# Side-chain swaps in a nanobody against a VOC domain-containing protein

The target is a VOC domain-containing protein from the Nitrospinae/Tectomicrobia group: MDFSFDHVHLICRDVKGMAEFFERVFGGERILDDPDFHGAPNIVVRVGAAKVFCRGVRPNEKPGPSCGGSVMGLDHFSFTVEDTREAAEFVRARGARFIREPGPSGLGGRWTAYIQAPEEVRIELSQRTI

The starting nanobody, numbered sequentially like the target: QVQLQESGGGLVQPGGSLRLSCSASGSISNINAMGWYRQALGKQRELVANIFSSGSTYYIDSVKGRFTISRDNAKNMVYLQMNSLKPEDTAVYFCNAMIRTSSYGSKFTEYWGQGTQVTVSS

Backbone model:
Amino acid sequence: MDFSFDHVHLICRDVKGMAEFFERVFGGERILDDPDFHGAPNIVVRVGAAKVFCRGVRPNEKPGPSCGGSVMGLDHFSFTVEDTREAAEFVRARGARFIREPGPSGLGGRWTAYIQAPEEVRIELSQRTI
Amino acid sequence: QVQLQESGGGLVQPGGSLRLSCSASGSISNINAMGWYRQALGKQRELVANIFSSGSTYYIDSVKGRFTISRDNAKNMVYLQMNSLKPEDTAVYFCNAMIRTSSYGSKFTEYWGQGTQVTVSS
């Protein structure tokens, strides 16, 4: 059996704004725009091999509130980059705000940076290890 | 190889309008985004507006409601309609195209035009 990561699923107040963020900041490609994915819009943006689902609140859902800090469970997700400093310049030129600037604070001294996405979503850029 | 050429810059009074045009030619497959950046004297180049292959658009806050980006897909042209111009909009405006260069989607090559001057003064 062989598993691979497929996607992150984000419930968004502003579906279009979240999708645009991934298109603008990460050069993502919008591969699906479904106005009714089980009762809510869903826009899928591909960033490299991974997909990000930007989905609205469904009629019978009551999602918990967003938190502005560390959270139990899923706190953030990460994109692998070859050069974290180069990637940081790329996203900065496209209007990204940094929670933490690039530095060698990752596992094994690898370079990481943290970016503030819309709606309290936090994204790490992490230097590829081998 | 992609070549970008801007036109439409000039001198205009505050409150006036200009329309910038950018043509793309060459090997233009896989264009992910086209857009406009600007660089004022003594400042770093900053994004102004993007239009993506999806048709979605982005504007920085200082130009929202005043600037409109649009694209003619058949001609590979991008336009920036600039209305209600202010002195702080004075800058060299550069057309930019971002082309995906890897099959796994995270590598890009950027192409830049030569720039066109926009000056807003009385």
């Amino acid at each position: 059996m062989d598993f691979s990561f497929d996607h992150v699923h984000l419930i968004c107040r502003d579906v279009k704004g979240m999708a645009e963020f991934f298109e603008r900041v990460f050069g993502g490609e919008r591969i699906l725009d479904d106005p009714d994915f089980h009762g809510a819009p869903n826009i899928v943006v591909r960033v490299g091999a991974a997909k990000v689902f930007c989905r609205g609140v469904r009629p019978n859902e009551k999602p918990g509130p967003s938190c502005g800090g560390s959270v139990m469970g899923l706190d953030h997700f990460s994109f692998t980059v070859e050069d974290t400093r180069e990637a940081a310049e790329f996203v900065r030129a496209r209007g990204a705000r940094f929670i933490r600037e690039p530095g060698p604070s990752g596992l094994g001294g690898r370079w990481t940076a943290y970016i503030q996405a819309p709606e309290e979503v936090r994204i790490e850029l992490s230097q590829r290890t081998i | 190889q992609v070549q970008l050429q801007e036109s439409g810059g000039g001198l205009v009074q505050p409150g006036g309008s200009l329309r910038l045009s950018c043509s793309a030619s060459g090997s233009i497959s896989n264009i992910n985004a086209m857009g406009w950046y600007r660089q004022a004297l003594g400042k770093q180049r900053e994004l102004v507006a993007n239009i993506f292959s999806s048709g979605s658009t982005y504007y920085i806050d200082s130009v929202k409601g005043r600037f409109t980006i649009s694209r003619d897909n058949a001609k590979n042209m991008v336009y920036l309609q600039m209305n209600s111009l202010k002195p702080e909009d004075t800058a060299v405006y550069f057309c930019n195209a971002m082309i995906r260069t890897s099959s796994y989607g995270s590598k890009f090559t950027e192409y830049w035009g030569q720039g066109t001057q926009v000056t807003v003064s009385s």

All structures and effects on binding here are computed rather than measured, and reflect how a prediction judges each interface.

1. The first candidate swaps the nanobody's Ser56 to Leu, Tyr58 to Phe, Gly105 to Leu and Ser106 to Gly. Ser56 hydrogen-bonds to target Glu23, Tyr58 lies against Glu20 and Arg24 on the same helix, and the other two graze target Gly48. The result is expected to be a weaker binder. It has no reliable pose, though losing two hydroxyls beside a charged helix may be the cost.

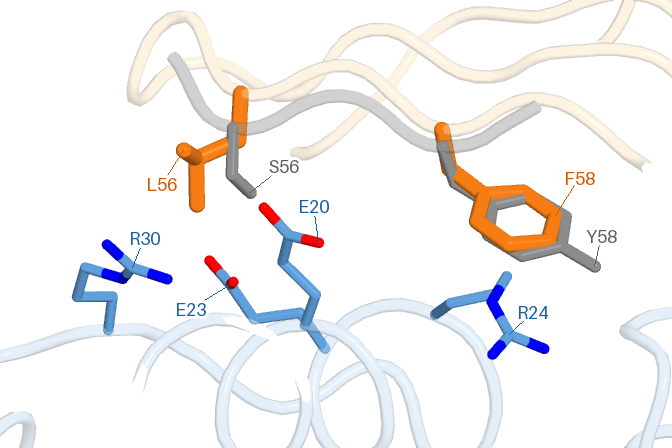
Tyr58 to Phe and Ser56 to Leu, with old side chains gray, new ones orange, and target Glu20, Glu23, Arg24 and Arg30 blue. In every panel, a dashed line is a polar contact in that particular model; a bond that most other predictions lack is treated as absent in the text.

2. The parent, still the starting design, takes Ile31 to Leu, Asn32 to Lys, Ser56 to Arg and Arg100 to Lys. Ile31 has no steady contact, Asn32 brushes target Glu23, Gly27 and Gly28, and Ser56 and Arg100 hydrogen-bond to target Glu23 and the Gly27 backbone, respectively. The set is computed to be unfavorable. Its placement is uncertain; perhaps lysine cannot reproduce arginine's backbone bond.

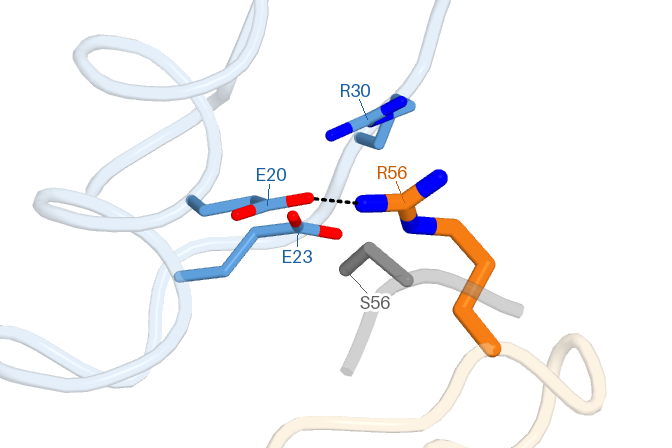
Ser56 to Arg beside target Glu20, Glu23 and Arg30.

3. In CDR3, Tyr104 goes to Phe and Phe108 to Asn. Tyr104 skims target Gly48 and Ala49, while Phe108 rests on target Gly27. The pair is predicted to be harmful, with no dependable pose. Glycine leaves backbone exposed, and asparagine probably covers it less well than a nonpolar group.

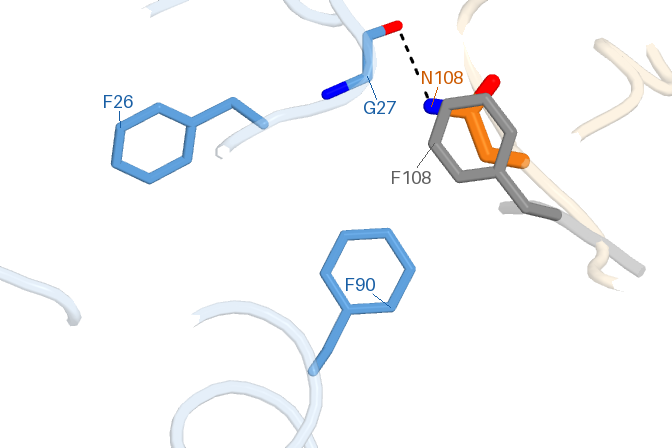
Phe108 to Asn beside target Phe26, Gly27 and Phe90.

4. Asn32 to Tyr comes with Lys107 to Tyr. Asn32 sits lightly against target Glu23, Gly27 and Gly28, and Lys107 has no regular partner. This candidate is expected to be a weaker binder. No clear pose emerges, but tyrosine may be too long to fit against those glycines.

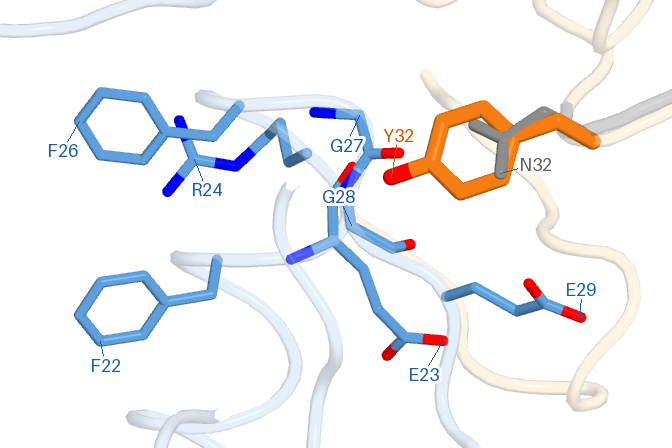
Asn32 to Tyr, laid onto the parent's pose, near target Glu23, Gly27 and Gly28.

5. Asn32 to Tyr now joins Ser56 to Glu, replacing the same light contact and the serine's bond to target Glu23. The combination is computed to be unfavorable, and its pose is unresolved. Tyrosine's bulk remains a suspect, and the new carboxylate could repel Glu23.

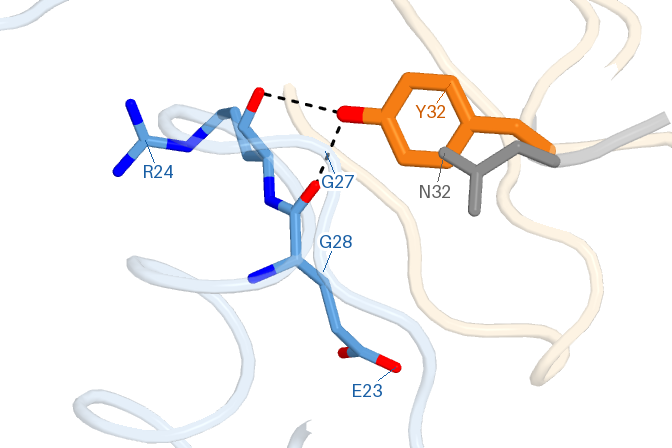
Asn32 to Tyr with target Glu23, Arg24, Gly27 and Gly28.

6. Next are Asn50 to Glu and Glu110 to Val. Asn50 just reaches target Arg24, and Glu110 forms a salt bridge with target Arg94. The swaps are predicted to be harmful. There are no trustworthy new contacts, but valine offers Arg94 no polar partner, which plausibly outweighs any attraction between Glu50 and target Arg24.

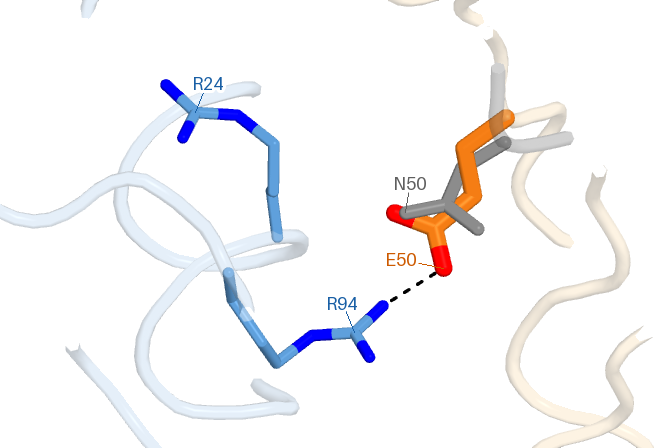
Asn50 to Glu with target Arg24 and Arg94.

7. This candidate carries Ser54 to His, Tyr58 to Val, Met98 to Arg and Ser106 to Asn. Ser54 bonds to target Glu23 and touches Arg30; the others meet the target at Glu20 and Arg24, at Phe90, and faintly at Gly48, respectively. It is expected to be a weaker binder and lacks a settled pose. Arginine may be a poor substitute for methionine on Phe90, particularly near target Arg94.

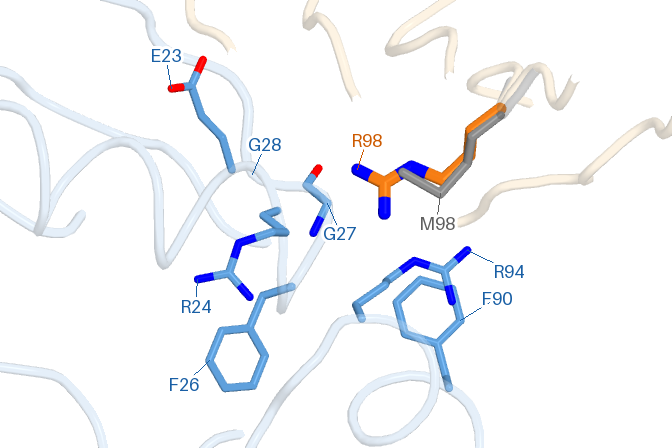
Met98 to Arg, laid onto the parent's pose, near target Phe26, Phe90 and Arg94.

8. The swaps are Phe52 to Leu, Tyr58 to Ser, Tyr104 to Leu and Ser106 to Gln. The first two rings together cover target Glu20, Glu23 and Arg24, while the CDR3 pair grazes the target's Gly48 loop. The outcome is computed to be unfavorable, with no firm placement. Removing both rings probably leaves the helix poorly covered.

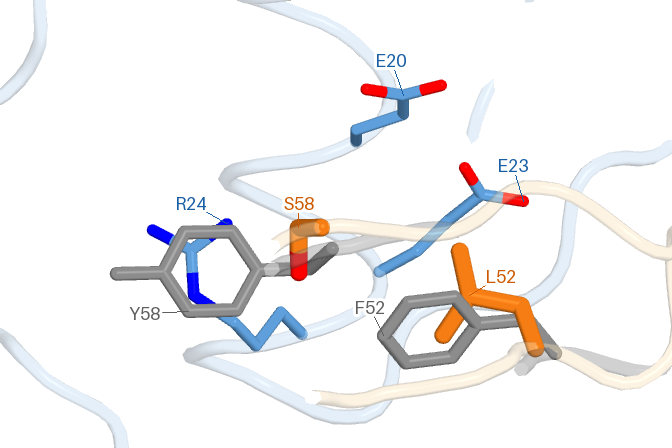
Phe52 to Leu and Tyr58 to Ser beside target Glu20, Glu23 and Arg24.

9. Ser56 to Leu and Tyr58 to Leu alter contacts with the target's Glu20 to Arg24 stretch, while Ser106 to Asp and Phe108 to Tyr alter those with its Gly48 and Gly27. Together they are predicted to be harmful. The pose is uncertain, though two leucines seem a poor match for a charged helix face.

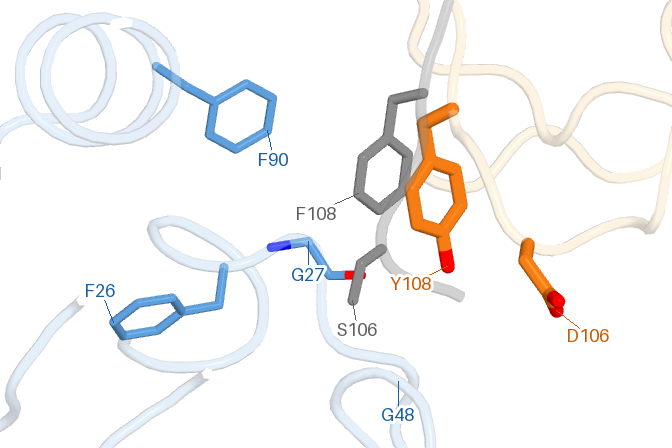
Phe108 to Tyr and Ser106 to Asp, laid onto the parent's pose, with target Gly27, Gly48 and Phe90.

10. Here Phe52 goes to Arg, Ser54 to Trp, Met98 to Asp and Arg100 to Leu. The first two converge on target Glu23, Met98 leans on target Phe90, and Arg100 bonds to the target's Gly27 backbone. A weaker binder is expected. With no reliable pose, blame is hard to assign, but aspartate is an unlikely partner for Phe90.

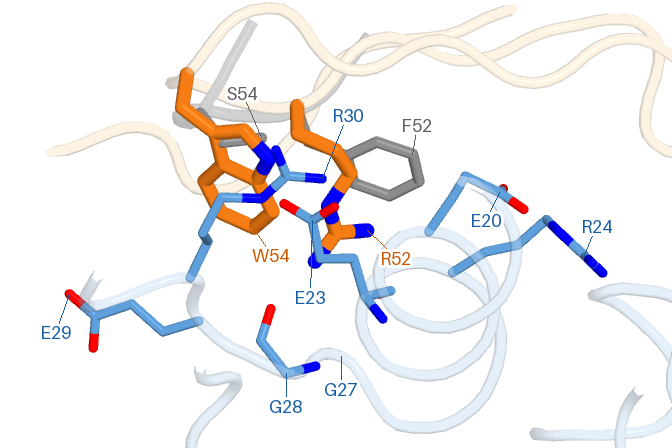
Ser54 to Trp and Phe52 to Arg, laid onto the parent's pose, near target Glu23, Arg24 and Arg30.

11. Asn32 to His is paired with Tyr104 to Leu. Both old residues only skim the target, the first at Glu23, Gly27 and Gly28, the second at Gly48 and Ala49. This candidate is expected to be a much stronger binder and becomes the parent. His32 hydrogen-bonds to the target's Glu23 backbone and nestles against Glu23 and Gly27, whereas Leu104 merely brushes target Arg46 and Gly48. A compact polar ring may fit where lysine and tyrosine do not, though neither swap is tested alone.

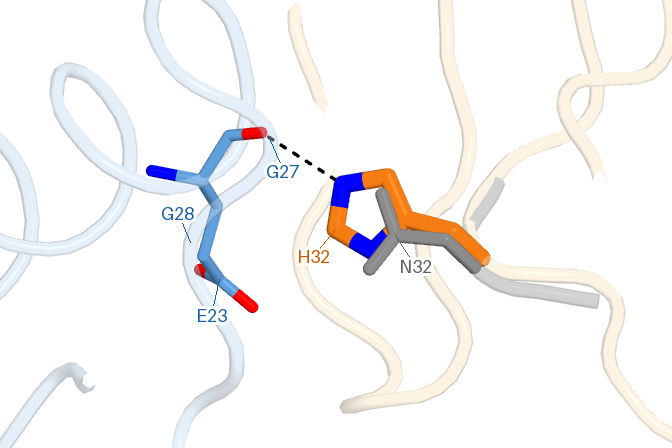
Asn32 to His beside target Glu23, Gly27 and Gly28.

12. The new parent takes Phe52 to Tyr, Ser56 to Ala, Arg100 to Leu and Gly105 to Leu. Phe52 covers target Glu23 and Arg24, and Ser56 bonds to that glutamate. Arg100 holds the target's Gly27 backbone and lies along its Glu29, while Gly105 grazes Gly27. The set is computed to be strongly unfavorable, with no dependable pose. Losing two hydrogen bonds while adding bulk at a flexible glycine could explain it.

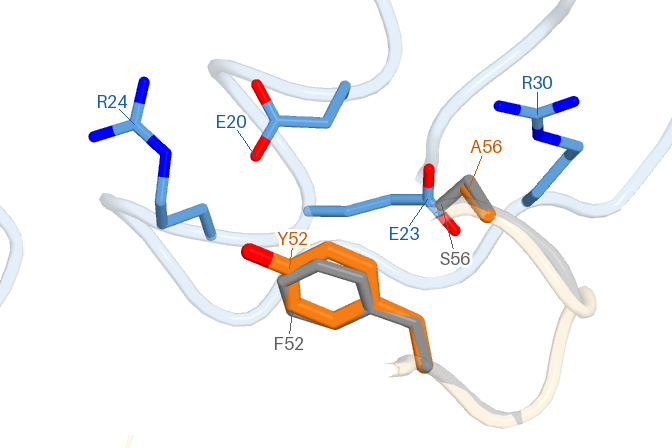
Phe52 to Tyr and Ser56 to Ala, laid onto the parent's pose, with target Glu20, Glu23 and Arg24.

13. This candidate combines Ile28 to Leu, Met98 to Leu, Phe108 to Val and Glu110 to Gln. Ile28 has no steady contact, Met98 and Phe108 rest on target Phe90 and Gly27, and Glu110 pairs with target Arg94. The swaps are predicted to be very helpful, and all are kept. Leu28 stays uninvolved, Leu98 and Val108 retain the old partners, and Gln110 hydrogen-bonds to Arg94 while touching Phe90. In the framework, Tyr37 gains contact with target Ala93 and Arg94, and Leu47 with target Arg24. Ser54 and Ser56 lose their bonds to target Glu23, and Ser54 leaves target Arg30. Smaller CDR3 side chains may let the framework settle closer.

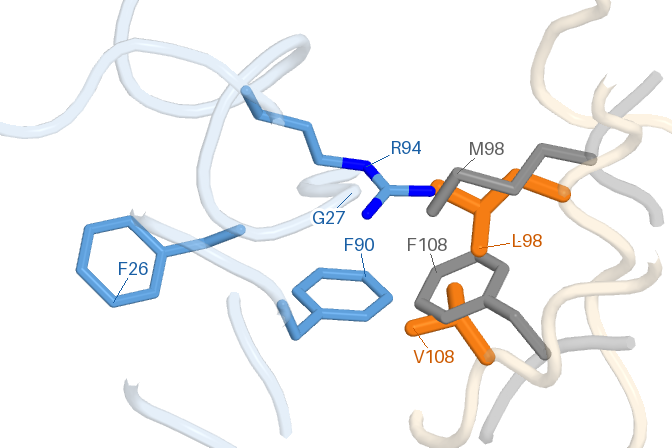
Phe108 to Val and Met98 to Leu with target Phe26, Gly27, Phe90 and Arg94.

14. Now Phe52 goes to Met, Leu98 to Gly, Arg100 to Asn and Leu104 to Phe. Their target partners are, in order, Glu23 and Arg24, Phe90, Gly27 and Glu29, and marginally Arg46. The result is expected to be a much weaker binder. It cannot be placed reliably, but glycine presumably leaves a gap over Phe90, and asparagine lacks arginine's reach.

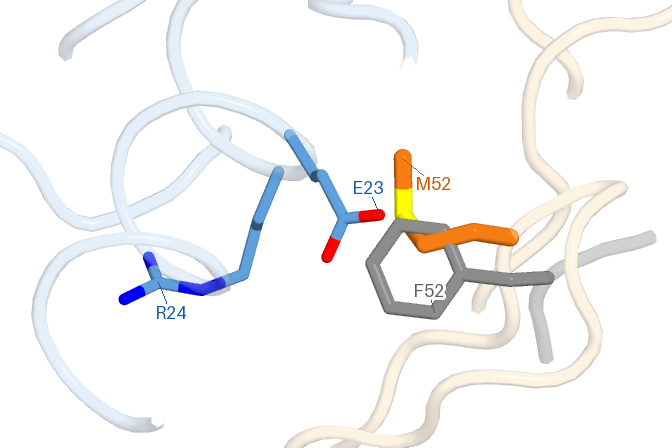
Phe52 to Met beside target Glu23 and Arg24.

15. Asn50 to Arg and Phe52 to Arg come with Gly105 to Asp and Ser106 to Arg. Asn50 grazes target Arg24, Phe52 covers it and Glu23, Gly105 has no steady partner, and Ser106 sits on target Gly48. The changes are predicted to be very harmful, leaving no clear pose. Two new arginines near Arg24 probably bring crowding and repulsion.

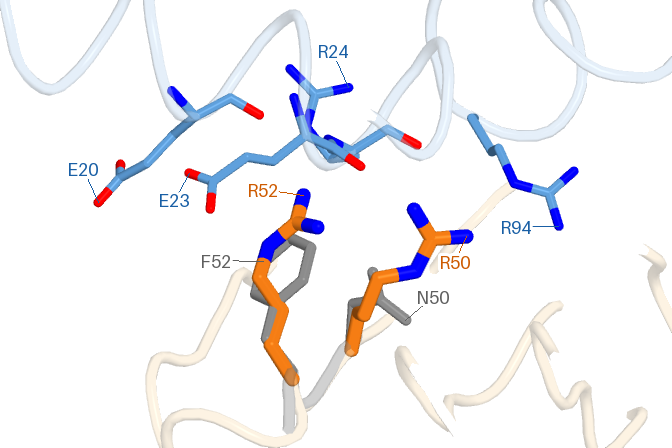
Phe52 to Arg and Asn50 to Arg, laid onto the parent's pose, near target Glu23, Arg24 and Arg94.

16. The parent takes Ile31 to Phe, Phe52 to Tyr, Tyr58 to Trp and Ser102 to Gly. Phe52 lies on target Glu23 and Arg24, Tyr58 now only on Arg24, and the other two lack steady contacts. The set is computed to be favorable and is kept. Trp58 spans target Glu20 and Arg24 and hydrogen-bonds to Glu20, while Tyr52 keeps only Arg24. Phe31 and Gly102 remain uninvolved, and the nanobody's Asn96 loses a bond to target Arg94. The indole's breadth and NH donor plausibly help, although its contribution is not isolated.

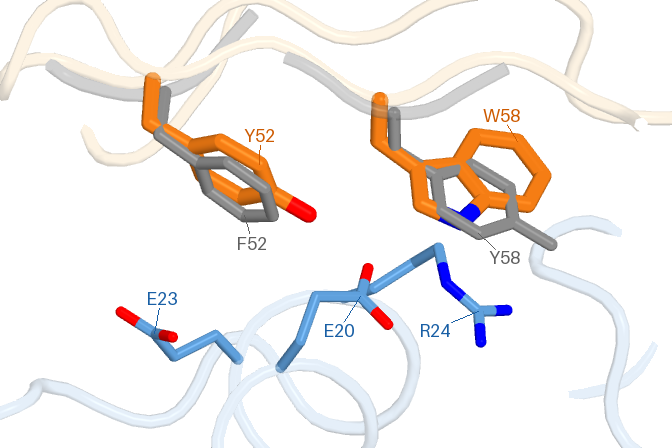
Phe52 to Tyr and Tyr58 to Trp beside target Glu20, Glu23 and Arg24.

The best design carries the swaps of candidates 11, 13 and 16, has a confidently modelled interface, and is expected to be a much stronger binder than the start: QVQLQESGGGLVQPGGSLRLSCSASGSLSNFHAMGWYRQALGKQRELVANIYSSGSTWYIDSVKGRFTISRDNAKNMVYLQMNSLKPEDTAVYFCNALIRTGSLGSKVTQYWGQGTQVTVSS

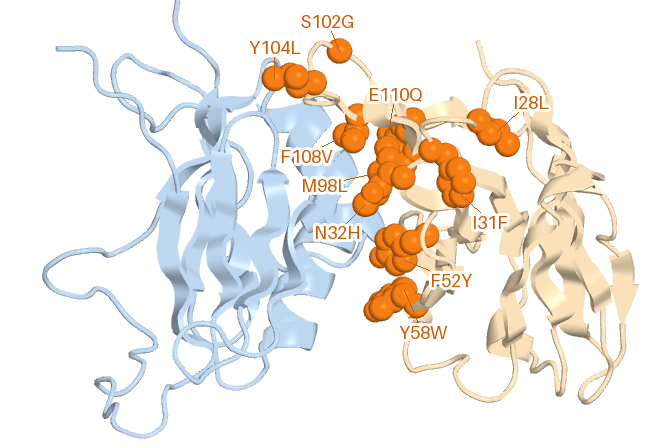
The final complex, with the target pale blue, the nanobody pale orange, and side chains that differ from the start as orange spheres.

The predictions favor a binder that covers two helical patches on this target. Along the target's Glu20 to Gly27 stretch, they favor rings with polar groups: a compact His32 bonding to backbone, Tyr52 over target Arg24, and Trp58 reaching target Glu20. Around target Phe90, Ala93 and Arg94, they favor modest nonpolar side chains, Leu98 and Val108, and a hydrogen-bonding Gln110, backed by framework Tyr37 and Leu47. Neither the original salt bridge nor the serine bonds to target Glu23 appear essential.

At the edge, Arg100 lies against target Glu29, Ser106 rests on target Gly48, and Leu104 makes a backbone hydrogen bond with target Arg46. The predictions disfavor candidates that replace Arg100, strip the ring from binder position 52 or 58, put charge at 50 or 98, leave only glycine at 98, or place lysine or tyrosine at 32. Every swap comes in a group, so each of these preferences remains an inference.